The target is competence protein ComFB, from bacteria.

Target sequence: MESAGVHNYMEQLVLDQLRLHPDSHAMDVDSREDVACIALNQLAPRYIRHDVDMAFYMAPAEQELLEERVSMALQEAFDKVRSMPRHG

Starting nanobody, numbered sequentially along the chain: EVQLVESGGGLVQPGGSLTLSCAASGFTGGLPPMAWYRQAPGKKRELVAGITRGGTTIYMDSVKGRFTISRDNAKNSVYLQMNSLRAEDTAVYYCAALESTYSDDWYWGQGTLVTVSS

The two are predicted to dock like this:
């Protein structure tokens, strides 16, 4: 991040949803990190200040839309990690 | 100090319904992401359903369409509506709260027993 109070809100959403996902409990740390990276790389970042009132900047409908995009990105990332090459 | 107290467990017939409640206290900024876990005898604790701060719900496959997680931020409470219960749903159900975005640690309740039996 560019400064101490600035972070990508999509990272918070991805990590929170990842920890709530039943499939993540069966994965080792490296695989969960791969899932997070793959999902984040599919999402446009949403930079915010950590001390900003989210209700002021984000209507409930927008929050729901961002979370839906995160959910879809995570599903795609799980699919990719589960299909990672073995031999052949 | 954070406390999570579950209630609503009991004995129910197959096909029946129960609503579990979780009363949370000790959080200073509203409820974090919340989940219900369950543990059947001799099995590992498993994630049943989760709900984000924004209300996005996530379910294990075997409960989709039968269970609904919800949250009431004004009451600092989380609920699990369980419909069409099966014997395989028999377990101790635990309310859990995500401690932080960057940690695998959870706060846990004491659990409430759900028994699905004829």
């Amino acid at each position: 991040m560019e400064s101490a109070g600035v972070h990508n809100y999509m990272e918070q959403l991805v990590l929170d949803q990842l920890r709530l996902h039943p499939d993540s409990h069966a994965m080792d740390v490296d695989s969960r990190e791969d899932v997070a990276c793959i999902a984040l790389n599919q999402l446009a970042p949403r930079y915010i200040r950590h001390d900003v009132d989210m209700a002021f900047y984000m209507a409930p409908a927008e929050q729901e839309l961002l979370e839906e995009r995160v959910s879809m990105a995570l599903q795609e990332a799980f699919d990719k990690v589960r299909s990672m090459p073995r031999h052949g | 100090e954070v406390q999570l107290v579950e209630s609503g467990g009991g004995l129910v017939q197959p096909g029946g319904s129960l609503t579990l409640s979780c009363a949370a206290s000790g959080f200073t900024g509203g409820l974090p992401p919340m989940a219900w876990y369950r543990q059947a005898p001799g099995k590992k604790r498993e994630l049943v359903a989760g709900i984000t701060r924004g209300g996005t719900t996530i379910y294990m496959d075997s409960v989709k369409g039968r269970f609904t997680i919800s949250r009431d931020n004004a009451k600092n409470s989380v609920y699990l509506q369980m419909n069409s219960l099966r014997a395989e749903d028999t377990a101790v159900y635990y309310c859990a709260a995500l401690e932080s975005t960057y940690s695998d640690d959870w706060y846990w309740g004491q659990g409430t027993l759900v028994t699905v039996s004829s």

Nothing here is measured: all structures and outcomes are computed predictions.

Step 1. Where does the Asp104→Pro variant land relative to the starting nanobody?

Prediction: Above it. In the binder's CDR3 loop, Asp104 forms salt bridges with target Arg19 and Arg32, whereas proline only grazes Arg19. Binder Thr56 also stops packing against target Glu67. In exchange, binder Thr101 settles against target Asp16, and binder Tyr102 gains a hydrogen bond to target Glu11. Proline may stiffen the loop in a shape that suits those neighbors. This variant becomes the working design.

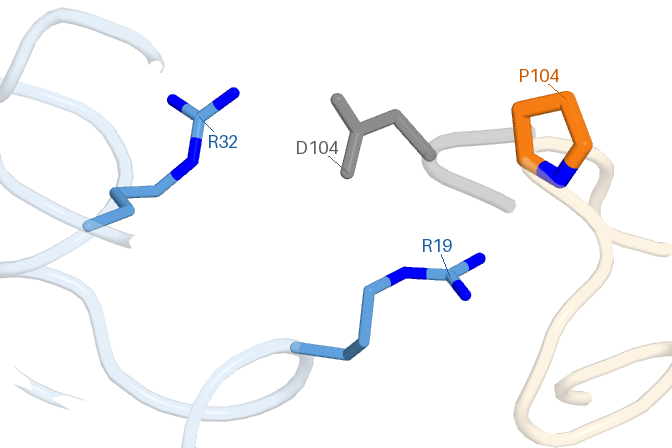
Asp104→Pro, with the old side chain in gray, the new one in orange, and target Arg19 and Arg32 in blue. These views use one predicted model apiece and draw its polar contacts as dashes; the text goes by what most predictions agree on, which may be fewer bonds.

Step 2. How does Thr52→Ser + Pro104→Val + Asp105→Asn fare against the working design?

Prediction: Far worse. Before the change, Thr52 in CDR2 hydrogen-bonds to target Glu67, and the two CDR3 residues brush target Arg19. The variant cannot be placed reliably on the target, so no single mutation can be blamed.

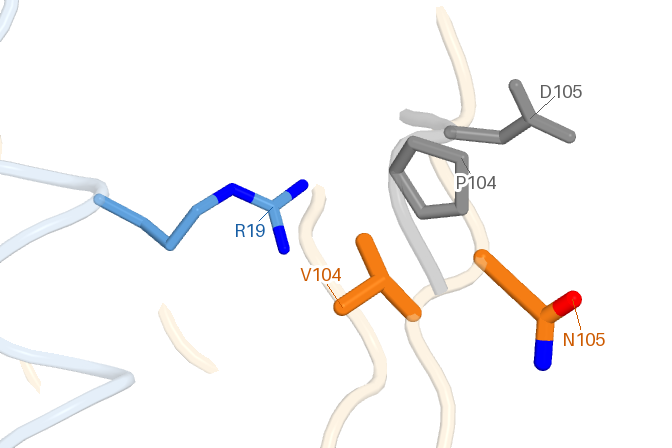
Pro104→Val + Asp105→Asn near target Arg19, with the variant overlaid on the earlier design's pose.

Step 3. Would Thr52→Tyr + Thr56→Arg + Tyr59→Val + Trp106→Asp be preferred over the working design?

Prediction: No, the working design is expected to bind far better. Both CDR2 threonines give up hydrogen bonds to target Glu67. The new tyrosine meets target Gln17 and Leu20 instead, the arginine reaches target Glu68 and Ser71, and the valine makes no lasting contact. In CDR3, Asp106 trades tryptophan's packing against target Leu20 for a salt bridge to Arg19. Losing the Glu67 bonds may outweigh the additions, though the four mutations are not separated.

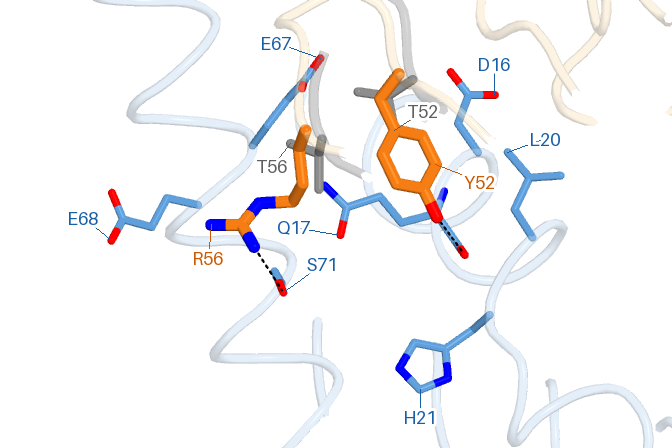
Thr52→Tyr + Thr56→Arg among target residues including Gln17, Leu20, Glu67, Glu68 and Ser71.

Step 4. Say we put Gly29→Gln into the binder. Gain, loss, or no real change in binding?

Prediction: No real change. Neither residue at this CDR1 position keeps in contact with the target, and the working design retains glycine.

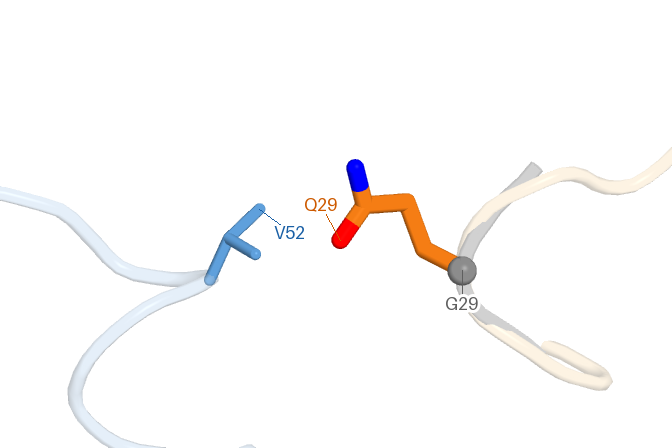
Gly29→Gln, shown with target Val52.

Step 5. Where does Pro32→Ser land relative to the working design?

Prediction: Far below it. This CDR1 position has no consistent target contact before or after, so the effect looks indirect. Binder Leu47, Met60 and Leu98 lose packing with target His21, Pro22 and Asp16, respectively, although binder Ile58 picks up Pro22. Proline's rigid ring may help maintain the shape of the binding surface.

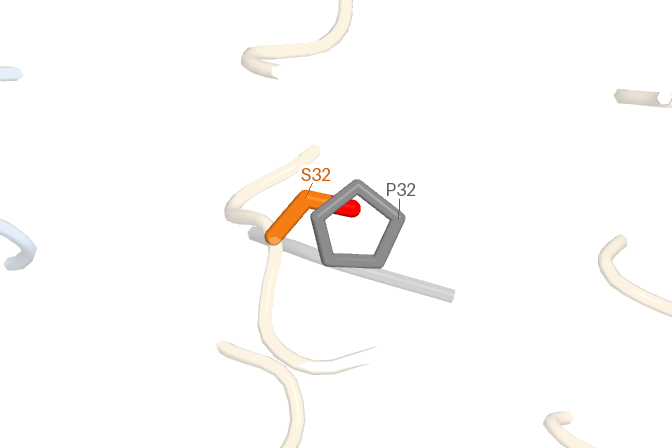
Pro32→Ser, with no target residue close enough to draw.

Step 6. How does Met34→Ile + Tyr102→Phe + Ser103→Phe compare with the working design?

Prediction: It fares far worse. Met34 in CDR1 hardly reaches target Leu20, while in CDR3, Tyr102 hydrogen-bonds to target Glu11 and the Ser103 backbone to target Arg19. The mutations remove two hydroxyls and add bulk, which might disrupt CDR3, but no dependable bound arrangement emerges to confirm that.

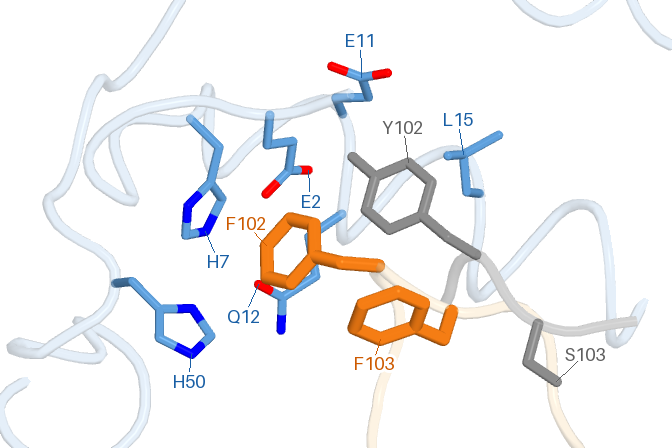
Tyr102→Phe + Ser103→Phe, with target residues including Glu11, Gln12 and Leu15.

Step 7. Would Tyr102→His be preferred for engaging the target?

Prediction: No, the working design has better modelled binding. Tyrosine bonds to target Glu11 and rests against both Glu11 and Leu15, while histidine holds on to neither. Hydrogen bonds from binder Thr101 to target Asp16 and from the binder's Ser103 backbone to target Arg19 also disappear, though binder Pro104 gains packing against Arg19. The smaller ring probably lacks the reach to anchor this stretch of CDR3.

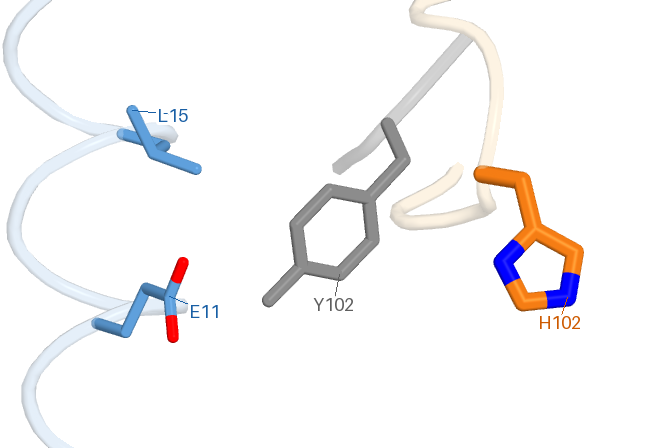
Tyr102→His beside target Glu11 and Leu15.

Step 8. Suppose we introduce Gly55→Arg + Ile58→Leu + Leu98→Ile. Gain, loss, or no real change?

Prediction: Gain. In CDR3, Ile98 covers target Asp16, Arg19 and Leu20, where leucine meets only Asp16, and the binder's Ser100 backbone adds a hydrogen bond to Arg19. In CDR2, Leu58 keeps target Leu20 and His21 but loses Gln17, and position 55 still just skims target Glu67. Isoleucine's branching may fit the target helix better at 98, but its effect is not isolated. All three mutations carry forward.

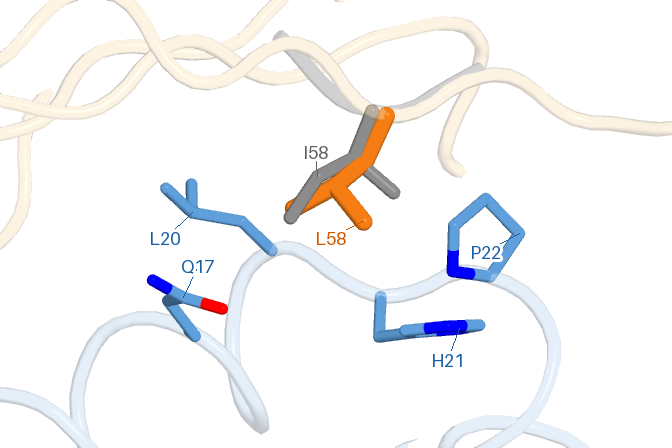
Ile58→Leu beside target Gln17, Leu20, His21 and Pro22.

Step 9. Where does Pro33→Leu + Met34→Leu + Ile98→Ala + Thr101→Val stand relative to the working design?

Prediction: Far below it. The variant has no trustworthy placement, so only the old contacts offer clues. Pro33 in CDR1 and Ile98 in CDR3 both lie against target Asp16 and Leu20, while binder Met34 is peripheral. Alanine would offer less packing surface, and valine lacks threonine's hydroxyl for bonding to Asp16.

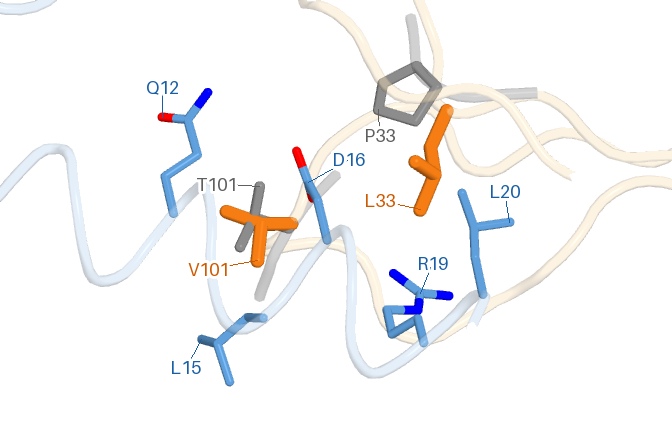
Pro33→Leu + Thr101→Val, with target Gln12, Leu15, Asp16, Arg19 and Leu20.

Step 10. How does Pro33→Leu + Leu58→Asn + Thr101→Ile + Pro104→Gly fare?

Prediction: Far worse than the working design. Binder Pro33 and the Thr101 hydroxyl are again removed from beside target Asp16. Polar asparagine replaces a leucine facing target Leu20 and His21, and glycine may loosen a backbone that now bonds to target Arg19. Any of these could matter, and the modelled complex is too uncertain to say which.

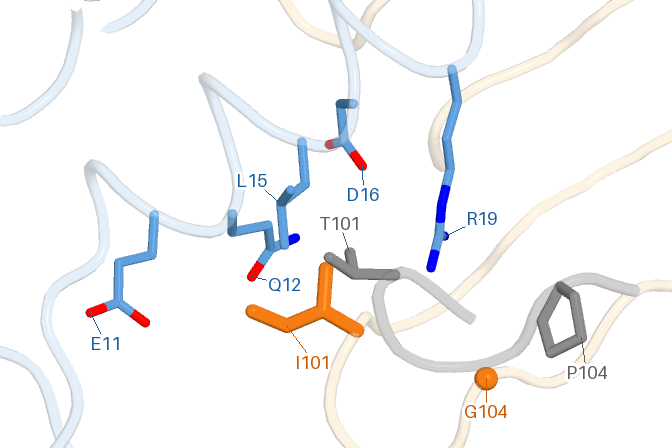
Thr101→Ile + Pro104→Gly, with target Glu11, Gln12, Leu15, Asp16 and Arg19.

Step 11. Would Leu58→Phe + Tyr59→Phe + Thr101→Ser + Trp106→Phe be preferred over the working design?

Prediction: Yes, it is expected to bind better. Binder Phe58 spreads beyond target Leu20 and His21 to Gln17 and Pro22, while position 59 remains marginal. Binder Ser101 packs less than threonine but keeps the hydrogen bond to target Asp16 and adds a backbone bond to Arg19, and binder Tyr102 gains target Gln12.

There are costs: binder Phe106 retains target Arg19 but not Leu20, and binder Pro33, Leu47 and Thr52 each shed some packing. The broad ring at 58 plausibly helps compensate, but credit belongs to the set, and all four join the working design.

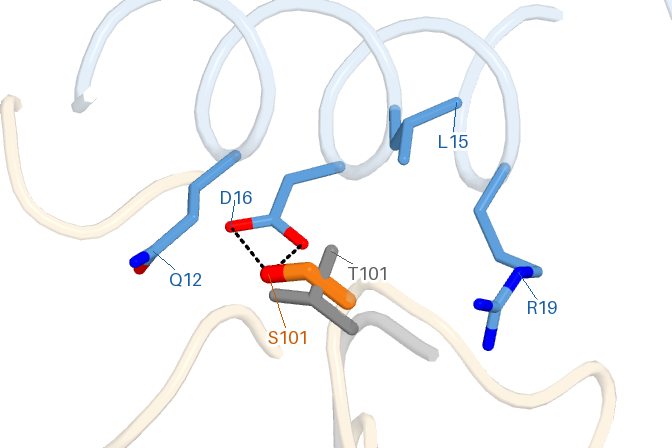
Thr101→Ser beside target Gln12, Leu15, Asp16 and Arg19.

Step 12. Say we make Arg53→Ile. Does binding gain, lose, or hold steady?

Prediction: It holds about steady. Charged or hydrophobic, this CDR2 side chain only grazes target Gln63 and Glu67. Arginine stays.

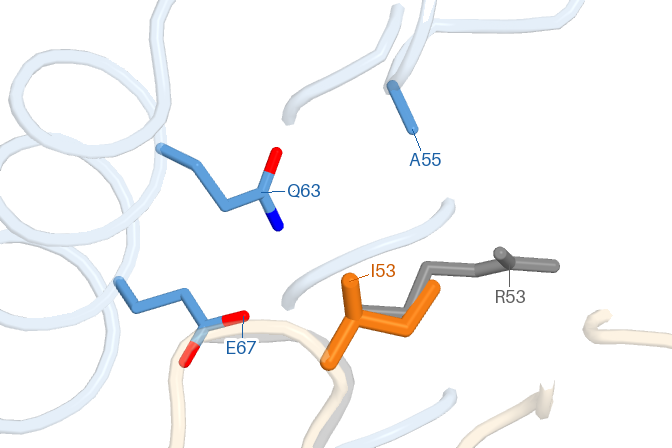
Arg53→Ile, with target Ala55, Gln63 and Glu67.

Step 13. Where does Gly30→Ser land relative to the working design?

Prediction: On par. Glycine at this CDR1 position has no lasting contact, whereas serine hydrogen-bonds to target Asp53 through both backbone and side chain. The contacts do not explain why this brings no benefit. Glycine stays.

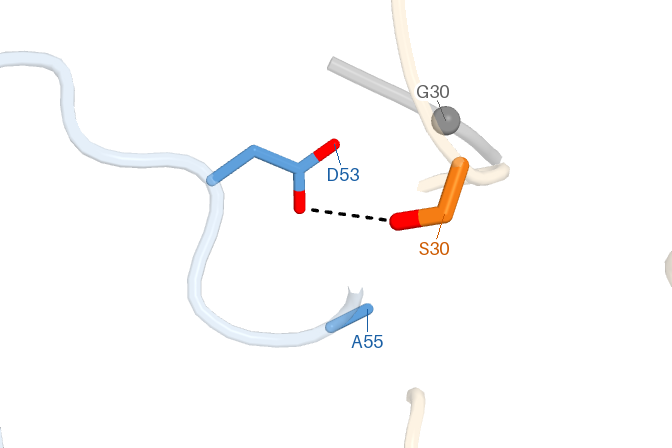
Gly30→Ser beside target Asp53 and Ala55.

Step 14. How does Phe58→Val compare with the working design?

Prediction: It fares worse. Valine keeps target Leu20 and Pro22 but loses Gln17 and His21. Binder Tyr102 regains its bond to target Glu11 and binder Phe106 reaches target Leu20, apparently without making up the difference. Valine is probably too small to span this patch.

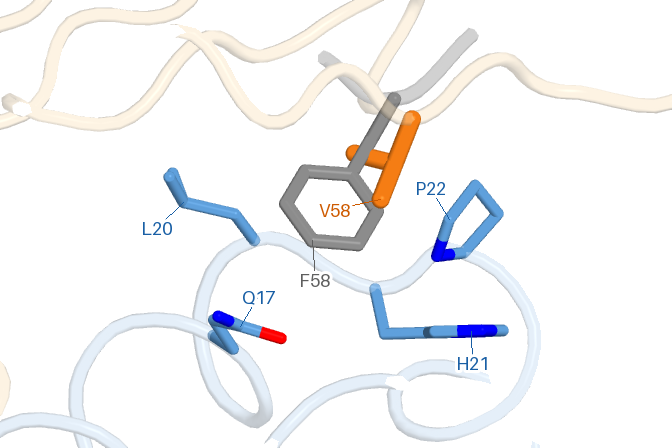
Phe58→Val beside target Gln17, Leu20, His21 and Pro22.

Step 15. Would Gly30→Thr + Pro33→Asp + Phe59→Met + Ser101→Arg be preferred for engaging the target?

Prediction: No, computed binding is far better for the working design. Binder positions 30 and 59 have little or no contact to lose, but Pro33 and Ser101 both engage target Asp16. Aspartate could repel that acid, and arginine may be too bulky for serine's place. These remain guesses, since the variant finds no convincing fit.

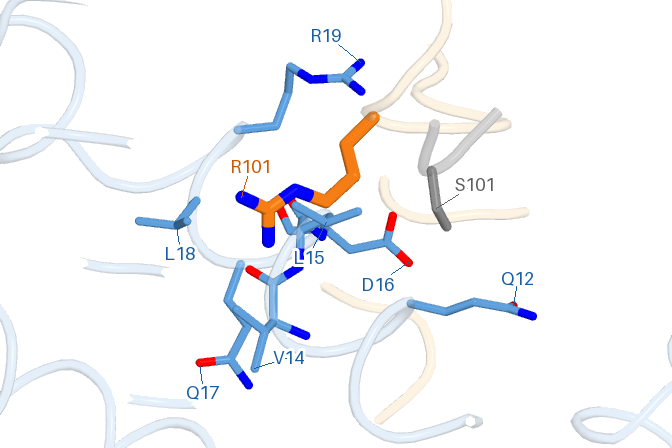
Ser101→Arg overlaid on the earlier design's pose, with target residues including Gln12, Leu15, Asp16 and Arg19.

Step 16. Suppose we introduce Phe58→Leu + Ile98→Phe + Tyr102→His. Gain, loss, or no real change?

Prediction: A large loss. Binder Leu58 gives up target Gln17 and Pro22, and binder His102 leaves target Glu11 and Gln12 and scarcely meets Leu15. Binder Phe98 keeps isoleucine's partners, while shifts elsewhere include binder Pro33 losing target Asp16. Histidine is unfavorable alone in step 7, so it likely contributes here.

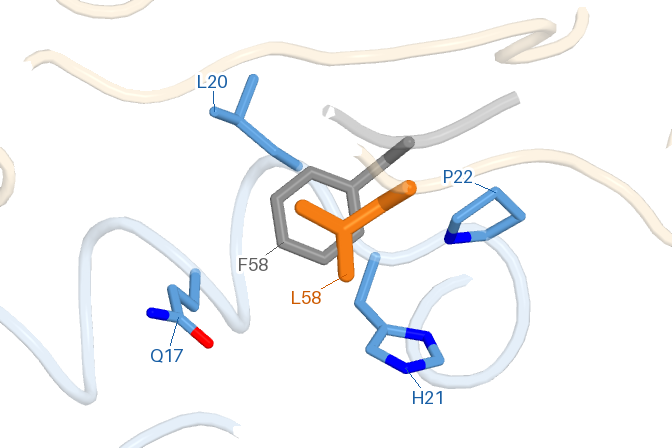
Phe58→Leu beside target Gln17, Leu20, His21 and Pro22.

The best design overall comes from step 11: EVQLVESGGGLVQPGGSLTLSCAASGFTGGLPPMAWYRQAPGKKRELVAGITRGRTTFFMDSVKGRFTISRDNAKNSVYLQMNSLRAEDTAVYYCAAIESSYSPDFYWGQGTLVTVSS

It carries Gly55→Arg + Ile58→Phe + Tyr59→Phe + Leu98→Ile + Thr101→Ser + Asp104→Pro + Trp106→Phe. It is predicted to bind far better than the starting nanobody, with a confidently modelled interface.

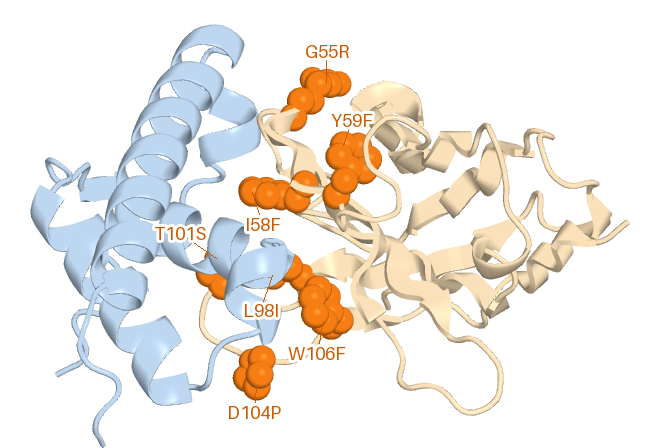
The final complex, with the target in pale blue, the binder in pale orange and side chains that differ from the start as orange spheres.

So what does ComFB want from a binder? The predictions favor close packing along the target stretch from Glu11 to His25. On the binder, that means tyrosine at 102, a broad hydrophobic residue such as phenylalanine at 58 and proline at 104. With less direct support, they favor isoleucine at 98 and a small hydroxyl side chain at 101 to bond with target Asp16. CDR3 backbone hydrogen bonds hold target Arg19, binder Thr52, Gly54 and Thr56 hold target Glu67, and framework Tyr37 and Leu47 cover target His25.

The predictions argue against valine at binder position 58, histidine at 102 and serine in place of Pro32, even though that proline makes no direct contact. Replacing binder Pro33 or Thr52, or removing the hydroxyl at 101, also looks risky, though these changes appear only in combinations. Extra hydrogen bonds or salt bridges are no guarantee of better predicted binding.